# Minibinder design against MoaE

The target was the molybdenum cofactor biosynthesis protein MoaE from Actinomycetes.

Target sequence: MPLTICLPTRQPVVLAEICLTPIDTDRFRDFVGRPDAGALLLFEGVVRNHDGDDRLVAALEYHGHPSADRILDSIAHDIVERHPTIGSIALGHRLGRLAIGDTALLCAVSAAHRESAFHACCDAVETVKRTLPVWKRQEFVDGRHEWVNST

Starting minibinder sequence: MLKVLFPNGRTGTAVLVQVGEEWLLWVTVDPVDDIEILEGYRFRRDPDDPDTLVGDLEMQVRNEQRLPPPKRRVPVDLAEALESPLVRIEEIN

Backbone model:
Amino acid sequence: MPLTICLPTRQPVVLAEICLTPIDTDRFRDFVGRPDAGALLLFEGVVRNHDGDDRLVAALEYHGHPSADRILDSIAHDIVERHPTIGSIALGHRLGRLAIGDTALLCAVSAAHRESAFHACCDAVETVKRTLPVWKRQEFVDGRHEWVNST
Amino acid sequence: MLKVLFPNGRTGTAVLVQVGEEWLLWVTVDPVDDIEILEGYRFRRDPDDPDTLVGDLEMQVRNEQRLPPPKRRVPVDLAEALESPLVRIEEIN
């Protein structure tokens, strides 16, 4: 046979990962990339150096329920069901100690059209923030710590 | 891995993690009728009884939806929490 015929394989639709090391943004972007998707959206929730009360933040610690990876996977699958026009979604949430500028939450979405990607990403990010069983502990530059009940 | 016993006879499993001078107890309640409940407690030493941890339920997820937790305060003997395979949760409403 002079030509190799590659039968299309169904690409995985969902990647969901609790990350104990820095999130590999390129891997998540590459996961959702598809030849039939004209839109690719990437959202990063990044650690910043203040908490909105003008106190300087040195680091964040994320602690999570042992089931957090299963919950994140369920969120991603639910997003696909609610947004059947997207191609793929990849969700990542970091646990452990994060420095300023580290990505805490990553959402990558591909779709044929940008509006589908925007809606799915917004829904995914808000659902993670509302439902993922994680706690955030802020460490300030003066060495004090405070727990925050949201991601 | 710890076993957890609730006052209503329900059971669960848990992991206890120390964070600074506090302890986190992450509980997975054994499912009943396919209802899954995940809970997070945060414990400190009782200032009036340093052999006792006192904690509050701070996080609850029911069927993958995070809900405002019911008020529940739990006293736990520190030696029991660190050395025993079983933790009993008492409910204070």

All structures and binding effects described here were computed, and none was measured.

## 1. Mutant W26Y/T28L

For the W26Y/T28L variant, the interface with the target was predicted to bind far worse than that of the starting design. Binder W26, on strand 3, had lain against target H63, G64, H65, P66 and W135, while T28 on the same strand only grazed target H65 and S67. The mutant could not be placed reliably on the target. Losing the broad indole ring was a plausible cause, but the bulkier leucine could also have interfered. The starting sequence remained the working design.

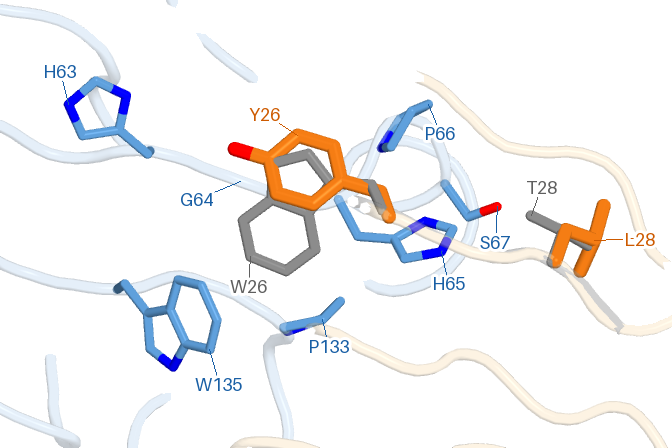
W26Y/T28L overlaid on the earlier pose near target H63–S67 and W135, with old side chains gray, new ones orange and target residues blue. The close-ups each come from a single predicted structure, whose polar contacts are dashed; only those that persist from model to model count as bonds in the text.

## 2. Mutant R42K

Our model estimated that R42K boosted binding. On binder strand 4, the arginine had rested against target W135 and W147, and the lysine did the same. Both residues can lay a long, positively charged side chain along an aromatic ring, and the slimmer lysine may have fitted this pair more easily. The contacts did not establish that, and elsewhere binder E64 even lost its salt bridge to target R70. R42K was carried into the working design.

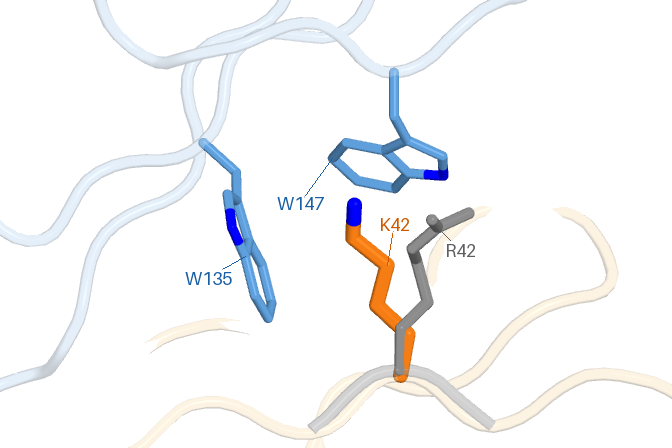
R42K beside target W135 and W147.

## 3. Mutant W26F/K42R

The predicted effect of W26F/K42R on affinity was strongly detrimental. In the working design, binder W26 covered target H63–P66 and W135 and also formed a hydrogen bond to the backbone of target G64, while binder K42 lay against the two target tryptophans. No dependable binding mode emerged for the mutant.

Phenylalanine is smaller than tryptophan and has no ring NH to donate a hydrogen bond. Since the starting design had docked with arginine at position 42, W26F was the likelier reason for losing the pose. Neither replacement was kept.

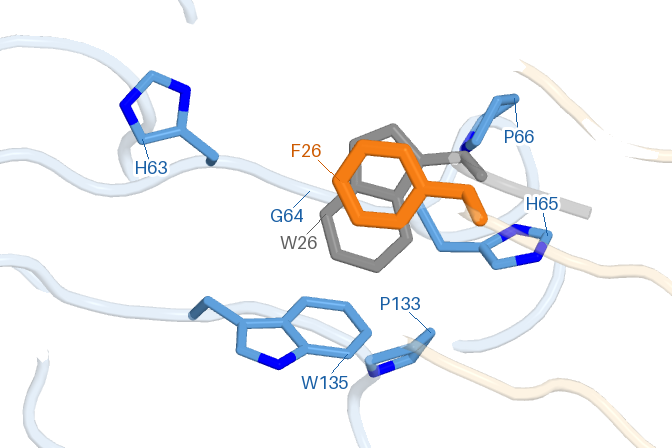
W26F with target H63–P66, P133 and W135.

## 4. Mutant E36Q/G40S

As a variant of the working design, E36Q/G40S was expected to be a much weaker binder of the target. Binder E36, in a loop, had formed a salt bridge with R70 on a target helix, and G40 on strand 4 sat just within reach of target W135. The model found no convincing placement for the mutant. Glutamine removed the negative charge, while serine added a side chain where there had been none and restricted the backbone. Either could have mattered, and both were discarded.

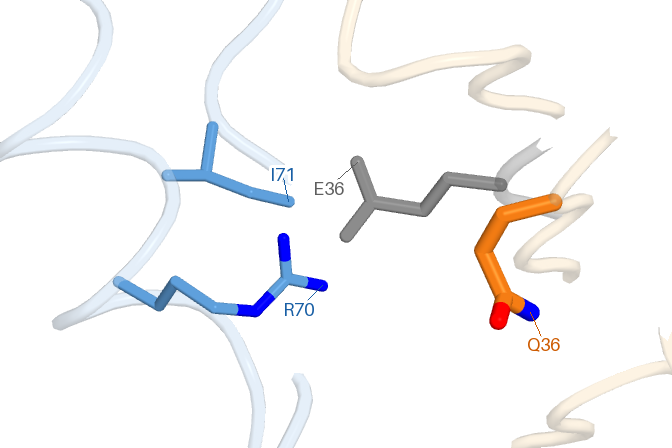
E36Q near target R70 and I71.

## 5. Mutant Y41I

Y41I was compared with the working design, and predicted binding gave a large advantage to the working design. Binder Y41, on strand 4, had made only glancing contact with target W135, yet with isoleucine the complex had no reliable pose. So little contact did not explain the loss. The tyrosine may have supported the binder's own fold or positioned its neighbour K42, and it was retained.

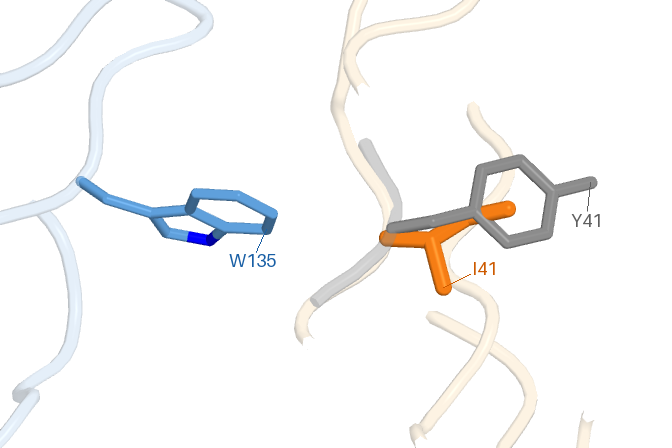
Y41I superposed on the earlier pose, with target W135.

## 6. Mutant E22Y

E22Y left the binder's modelled hold on the target much looser than in the working design. Binder E22, on strand 3, had both leaned on target W147 and hydrogen-bonded to it. The tyrosine mutant could not be docked with confidence. A carboxylate is a good acceptor for a tryptophan's ring NH, and a bulky, neutral phenol probably could not reproduce that arrangement. The glutamate stayed.

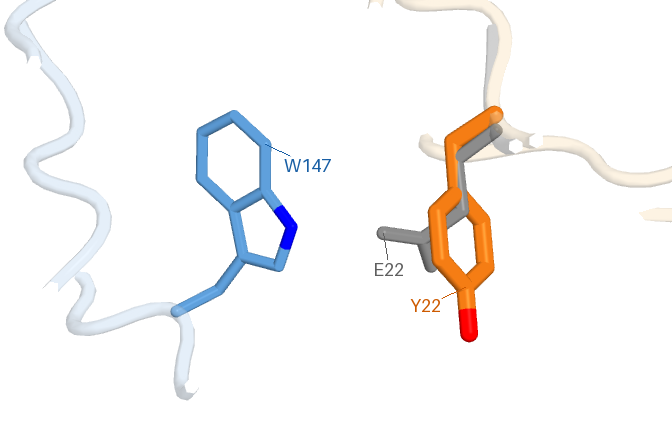
E22Y next to target W147.

## 7. Mutant Q60T/R66I

For the Q60T/R66I variant, the interface was computed to bind better. Binder position 60, on strand 5, had no lasting contact with the target as either residue. In a binder loop, R66 had touched target T131 and hydrogen-bonded to the backbone of target V134, whereas I66 kept only the T131 contact. Elsewhere, binder E64 regained its salt bridge to target R70, binder L38 lost contact with target S67 and I71, and binder M59 lost contact with target V134.

A compact hydrophobic side chain may have suited the methyl group of target T131, and the restored salt bridge may have helped. Neither replacement was tested alone, so the gain belonged to the pair. Both entered the working design.

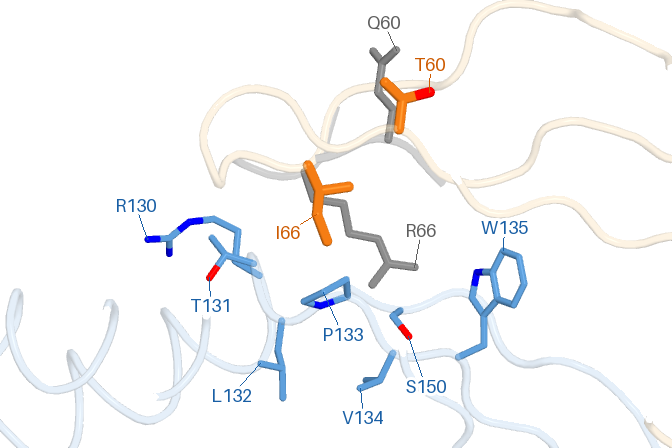
R66I and Q60T with target R130–W135 and S150.

## 8. Mutant E64T

Our model estimated that E64T greatly diminished binding. From its loop, binder E64 had made a salt bridge to target R70 and a hydrogen bond to target S74, despite lying near the like charge of target D78. Threonine made neither interaction and merely brushed target I71 and T131.

The short, neutral side chain apparently could not reach the polar partners on this helix, and any relief from repulsion by D78 did not compensate. Mutant 2 had improved without the salt bridge, so that bond was probably not the whole explanation. E64 was retained.

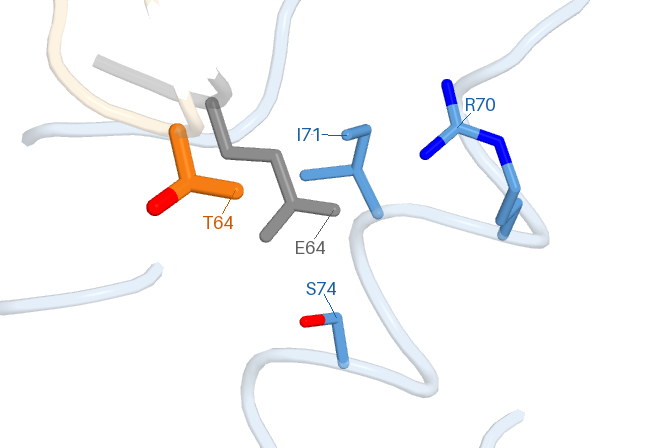
E64T facing target R70, I71 and S74.

## 9. Mutant W26Y

The expected effect of W26Y alone on affinity was severely detrimental. Binder W26 had spanned target H63–P66 and W135 and made its hydrogen bond to the target G64 backbone. With tyrosine, no trustworthy pose remained.

This showed that the replacement could do the damage without T28L, its partner in mutant 1. Tyrosine can donate a hydrogen bond, but from a different position on a smaller ring. Together with the phenylalanine mutant, the result suggested that this site needed the size and geometry of an indole. The working design kept W26.

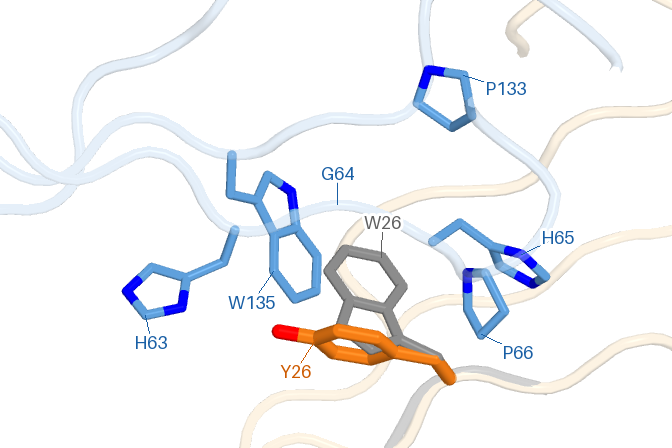
W26Y laid over the earlier pose, with target H63–P66, P133 and W135.

## 10. Mutant L38Y

As a variant of the working design, L38Y was predicted to be a far weaker binder. Binder L38, on strand 4, had rested against H65 in a target loop, and the mutant gave no credible complex. Although tyrosine can stack with histidine, its longer, rigid side chain may have crowded the space beside this loop. The leucine was kept.

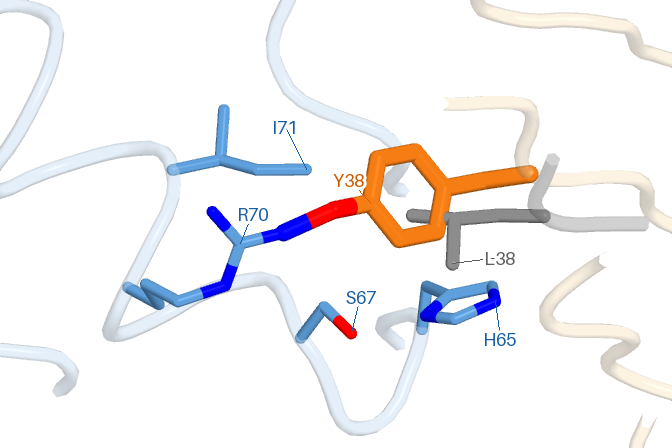
L38Y near target H65, S67, R70 and I71.

## 11. Mutant P85N

Between P85N and the working design, the advantage in computed binding went to the variant. Position 85 lay in a binder loop, and neither proline nor asparagine made a persistent contact with the target. The contacts therefore offered no explanation. Asparagine allows more backbone conformations and supplies a backbone NH, which may have let the loop settle differently. P85N joined the working design.

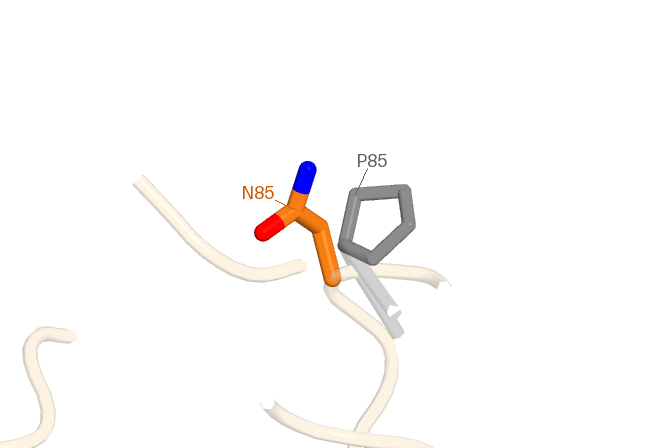
P85N, with no target residue close enough to be drawn.

## 12. Mutant P75R/E91D

P75R/E91D left the binder's predicted hold on the target tighter than in the working design. Binder position 75, on strand 6, and position 91, in a loop, had no stable target contacts before or after. Arginine in place of proline freed a strand backbone and added a positive charge, while aspartate shortened an acidic side chain. Any benefit was presumably indirect and could not be assigned to one replacement. Both were carried forward.

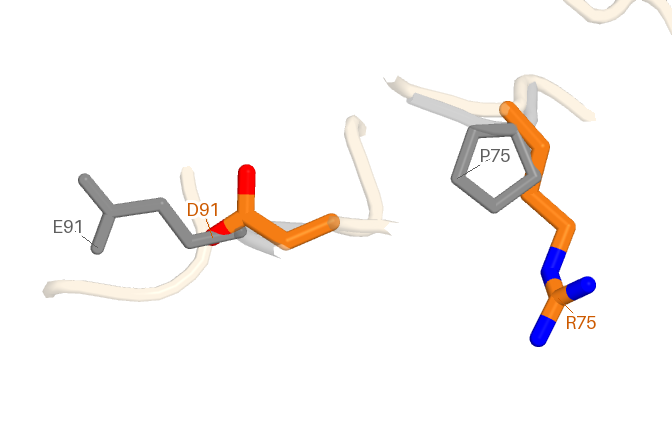
P75R and E91D, with no target residue near enough to show.

## 13. Mutant K42E

For the K42E variant, the interface was modelled as binding far worse. Binder K42 had lain along target W135 and W147, and the glutamate mutant had no well-supported pose. The electron-rich faces of tryptophan rings favor cations over anions, and glutamate also offers a shorter hydrocarbon stretch for packing. This reading fitted the ability of both lysine and arginine to occupy the site. K42 remained in the working design.

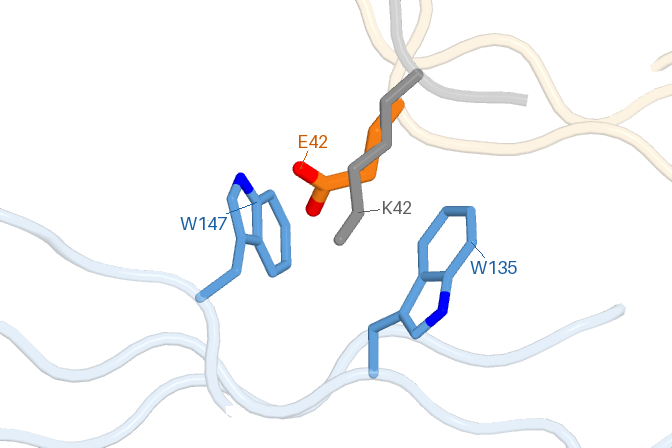
K42E placed on the earlier pose, beside target W135 and W147.

## 14. Mutant L24M/L38K

Our model estimated that L24M/L38K sharply diminished binding. Binder L24, on strand 3, had nestled against target H63, W135 and W147, while binder L38 touched target H65. The mutant's position on the target was unresolved. Methionine traded a branched side chain for a more flexible one within an aromatic cluster, and lysine put a charge at a hydrophobic contact. Their effects could not be separated, and both leucines stayed.

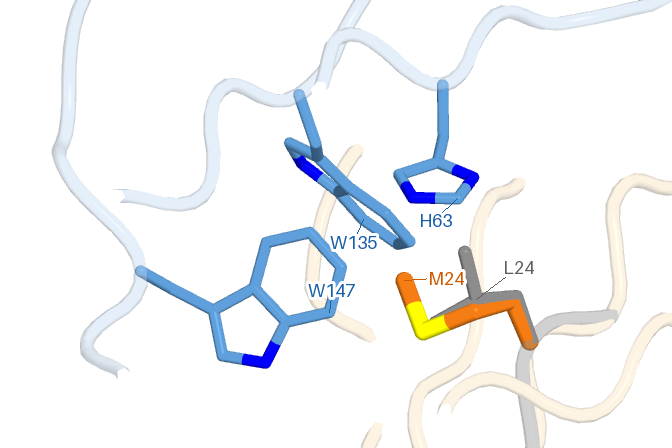
L24M overlaid on the earlier pose, among target H63, W135 and W147.

## 15. Mutant E36S/E58S

The predicted effect of E36S/E58S on affinity was detrimental. Binder E36 had formed a salt bridge with target R70, which serine only skimmed. On binder strand 5, position 58 stayed against target W135 as either glutamate or serine.

The missing charge pair was the most visible explanation, though E58S may have contributed. This mutant still docked without an acid at position 36, hinting that G40S had played a part in the larger loss of mutant 4. Neither serine was adopted.

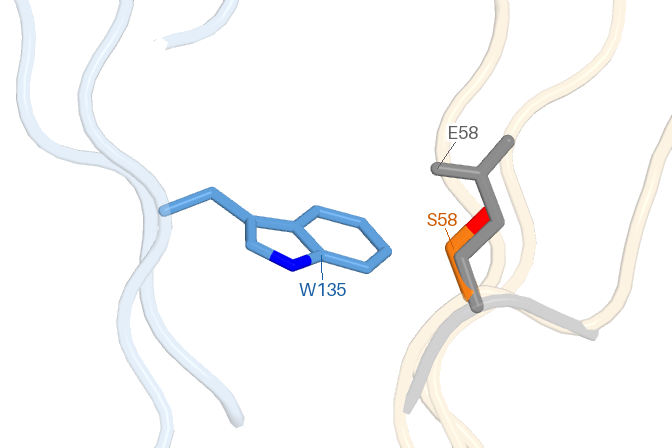
E58S beside target W135.

## 16. Mutant E22R/G40S

As a variant of the working design, E22R/G40S was computed to be a much weaker binder. Binder E22 had touched and hydrogen-bonded to target W147, and binder G40 had been at the fringe of target W135. No reliable complex was obtained. Arginine reversed the charge and could not accept a hydrogen bond as glutamate did, consistent with the reading of E22Y. However, G40S had also appeared in an earlier mutant that lost its pose, so either replacement could have been responsible. Both were dropped.

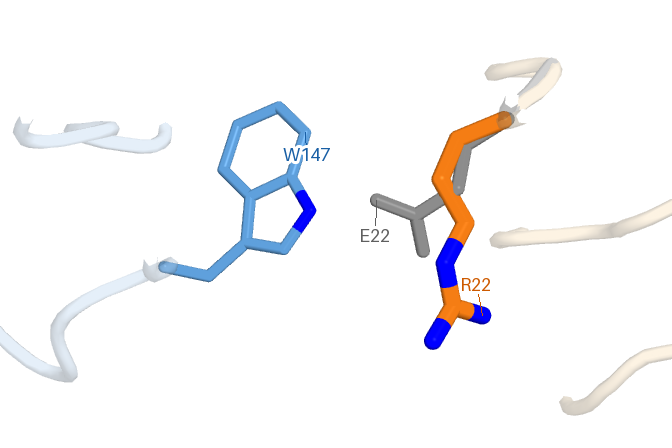
E22R superposed on the earlier pose, next to target W147.

## 17. Mutant V32I/K42R

When V32I/K42R was set against the working design, predicted binding favored the working design by a wide margin. Binder V32, in a loop, had no sustained target contact, while binder K42 lay against target W135 and W147. The mutant could not be positioned with confidence. Returning to arginine undid the replacement of mutant 2, but arginine had allowed docking in the starting design. The extra bulk of isoleucine may therefore have disturbed the binder as well, although the contacts could not settle this. Neither replacement was kept.

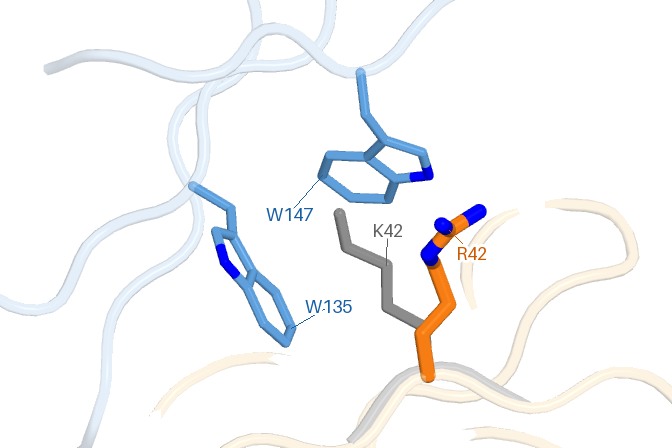
K42R laid over the earlier pose, with target W135 and W147.

## Final design

The best design was mutant 12, which carried R42K, Q60T, R66I, P75R, P85N and E91D. It was predicted to bind far better than the starting design, with a confidently modelled interface.

Final sequence: MLKVLFPNGRTGTAVLVQVGEEWLLWVTVDPVDDIEILEGYKFRRDPDDPDTLVGDLEMTVRNEQILPPPKRRVRVDLAEALESNLVRIEDIN

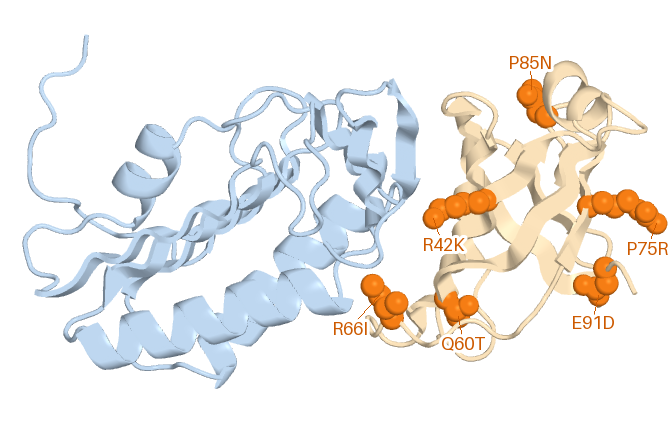
The final complex, with the target pale blue, the binder pale orange and side chains that differ from the start as orange spheres.

## What the target wants from a binder

The predictions favored a close fit to target H63–P66, W135 and W147. On the binder, that meant tryptophan at 26, lysine at 42 and a hydrogen-bond-accepting glutamate at 22, with leucines retained at 24 and 38. Binder V15, V19, M59 and the backbone hydrogen bond from V27 to target H65 completed this surface but were never varied. At the target helix bearing R70 and S74, the predictions favored glutamate at binder position 64 and, less certainly, at 36. Isoleucine at binder position 66 was compatible with target T131.

The replacements to avoid, by these predictions, were a smaller aromatic at 26, an acid at 42, tyrosine at 22 or 38, and threonine at 64. Binder Y41, and possibly G40, were best left alone despite their marginal contacts. Some predicted gains came from positions that made no steady contact with the target, so the rest of the binder was also worth varying.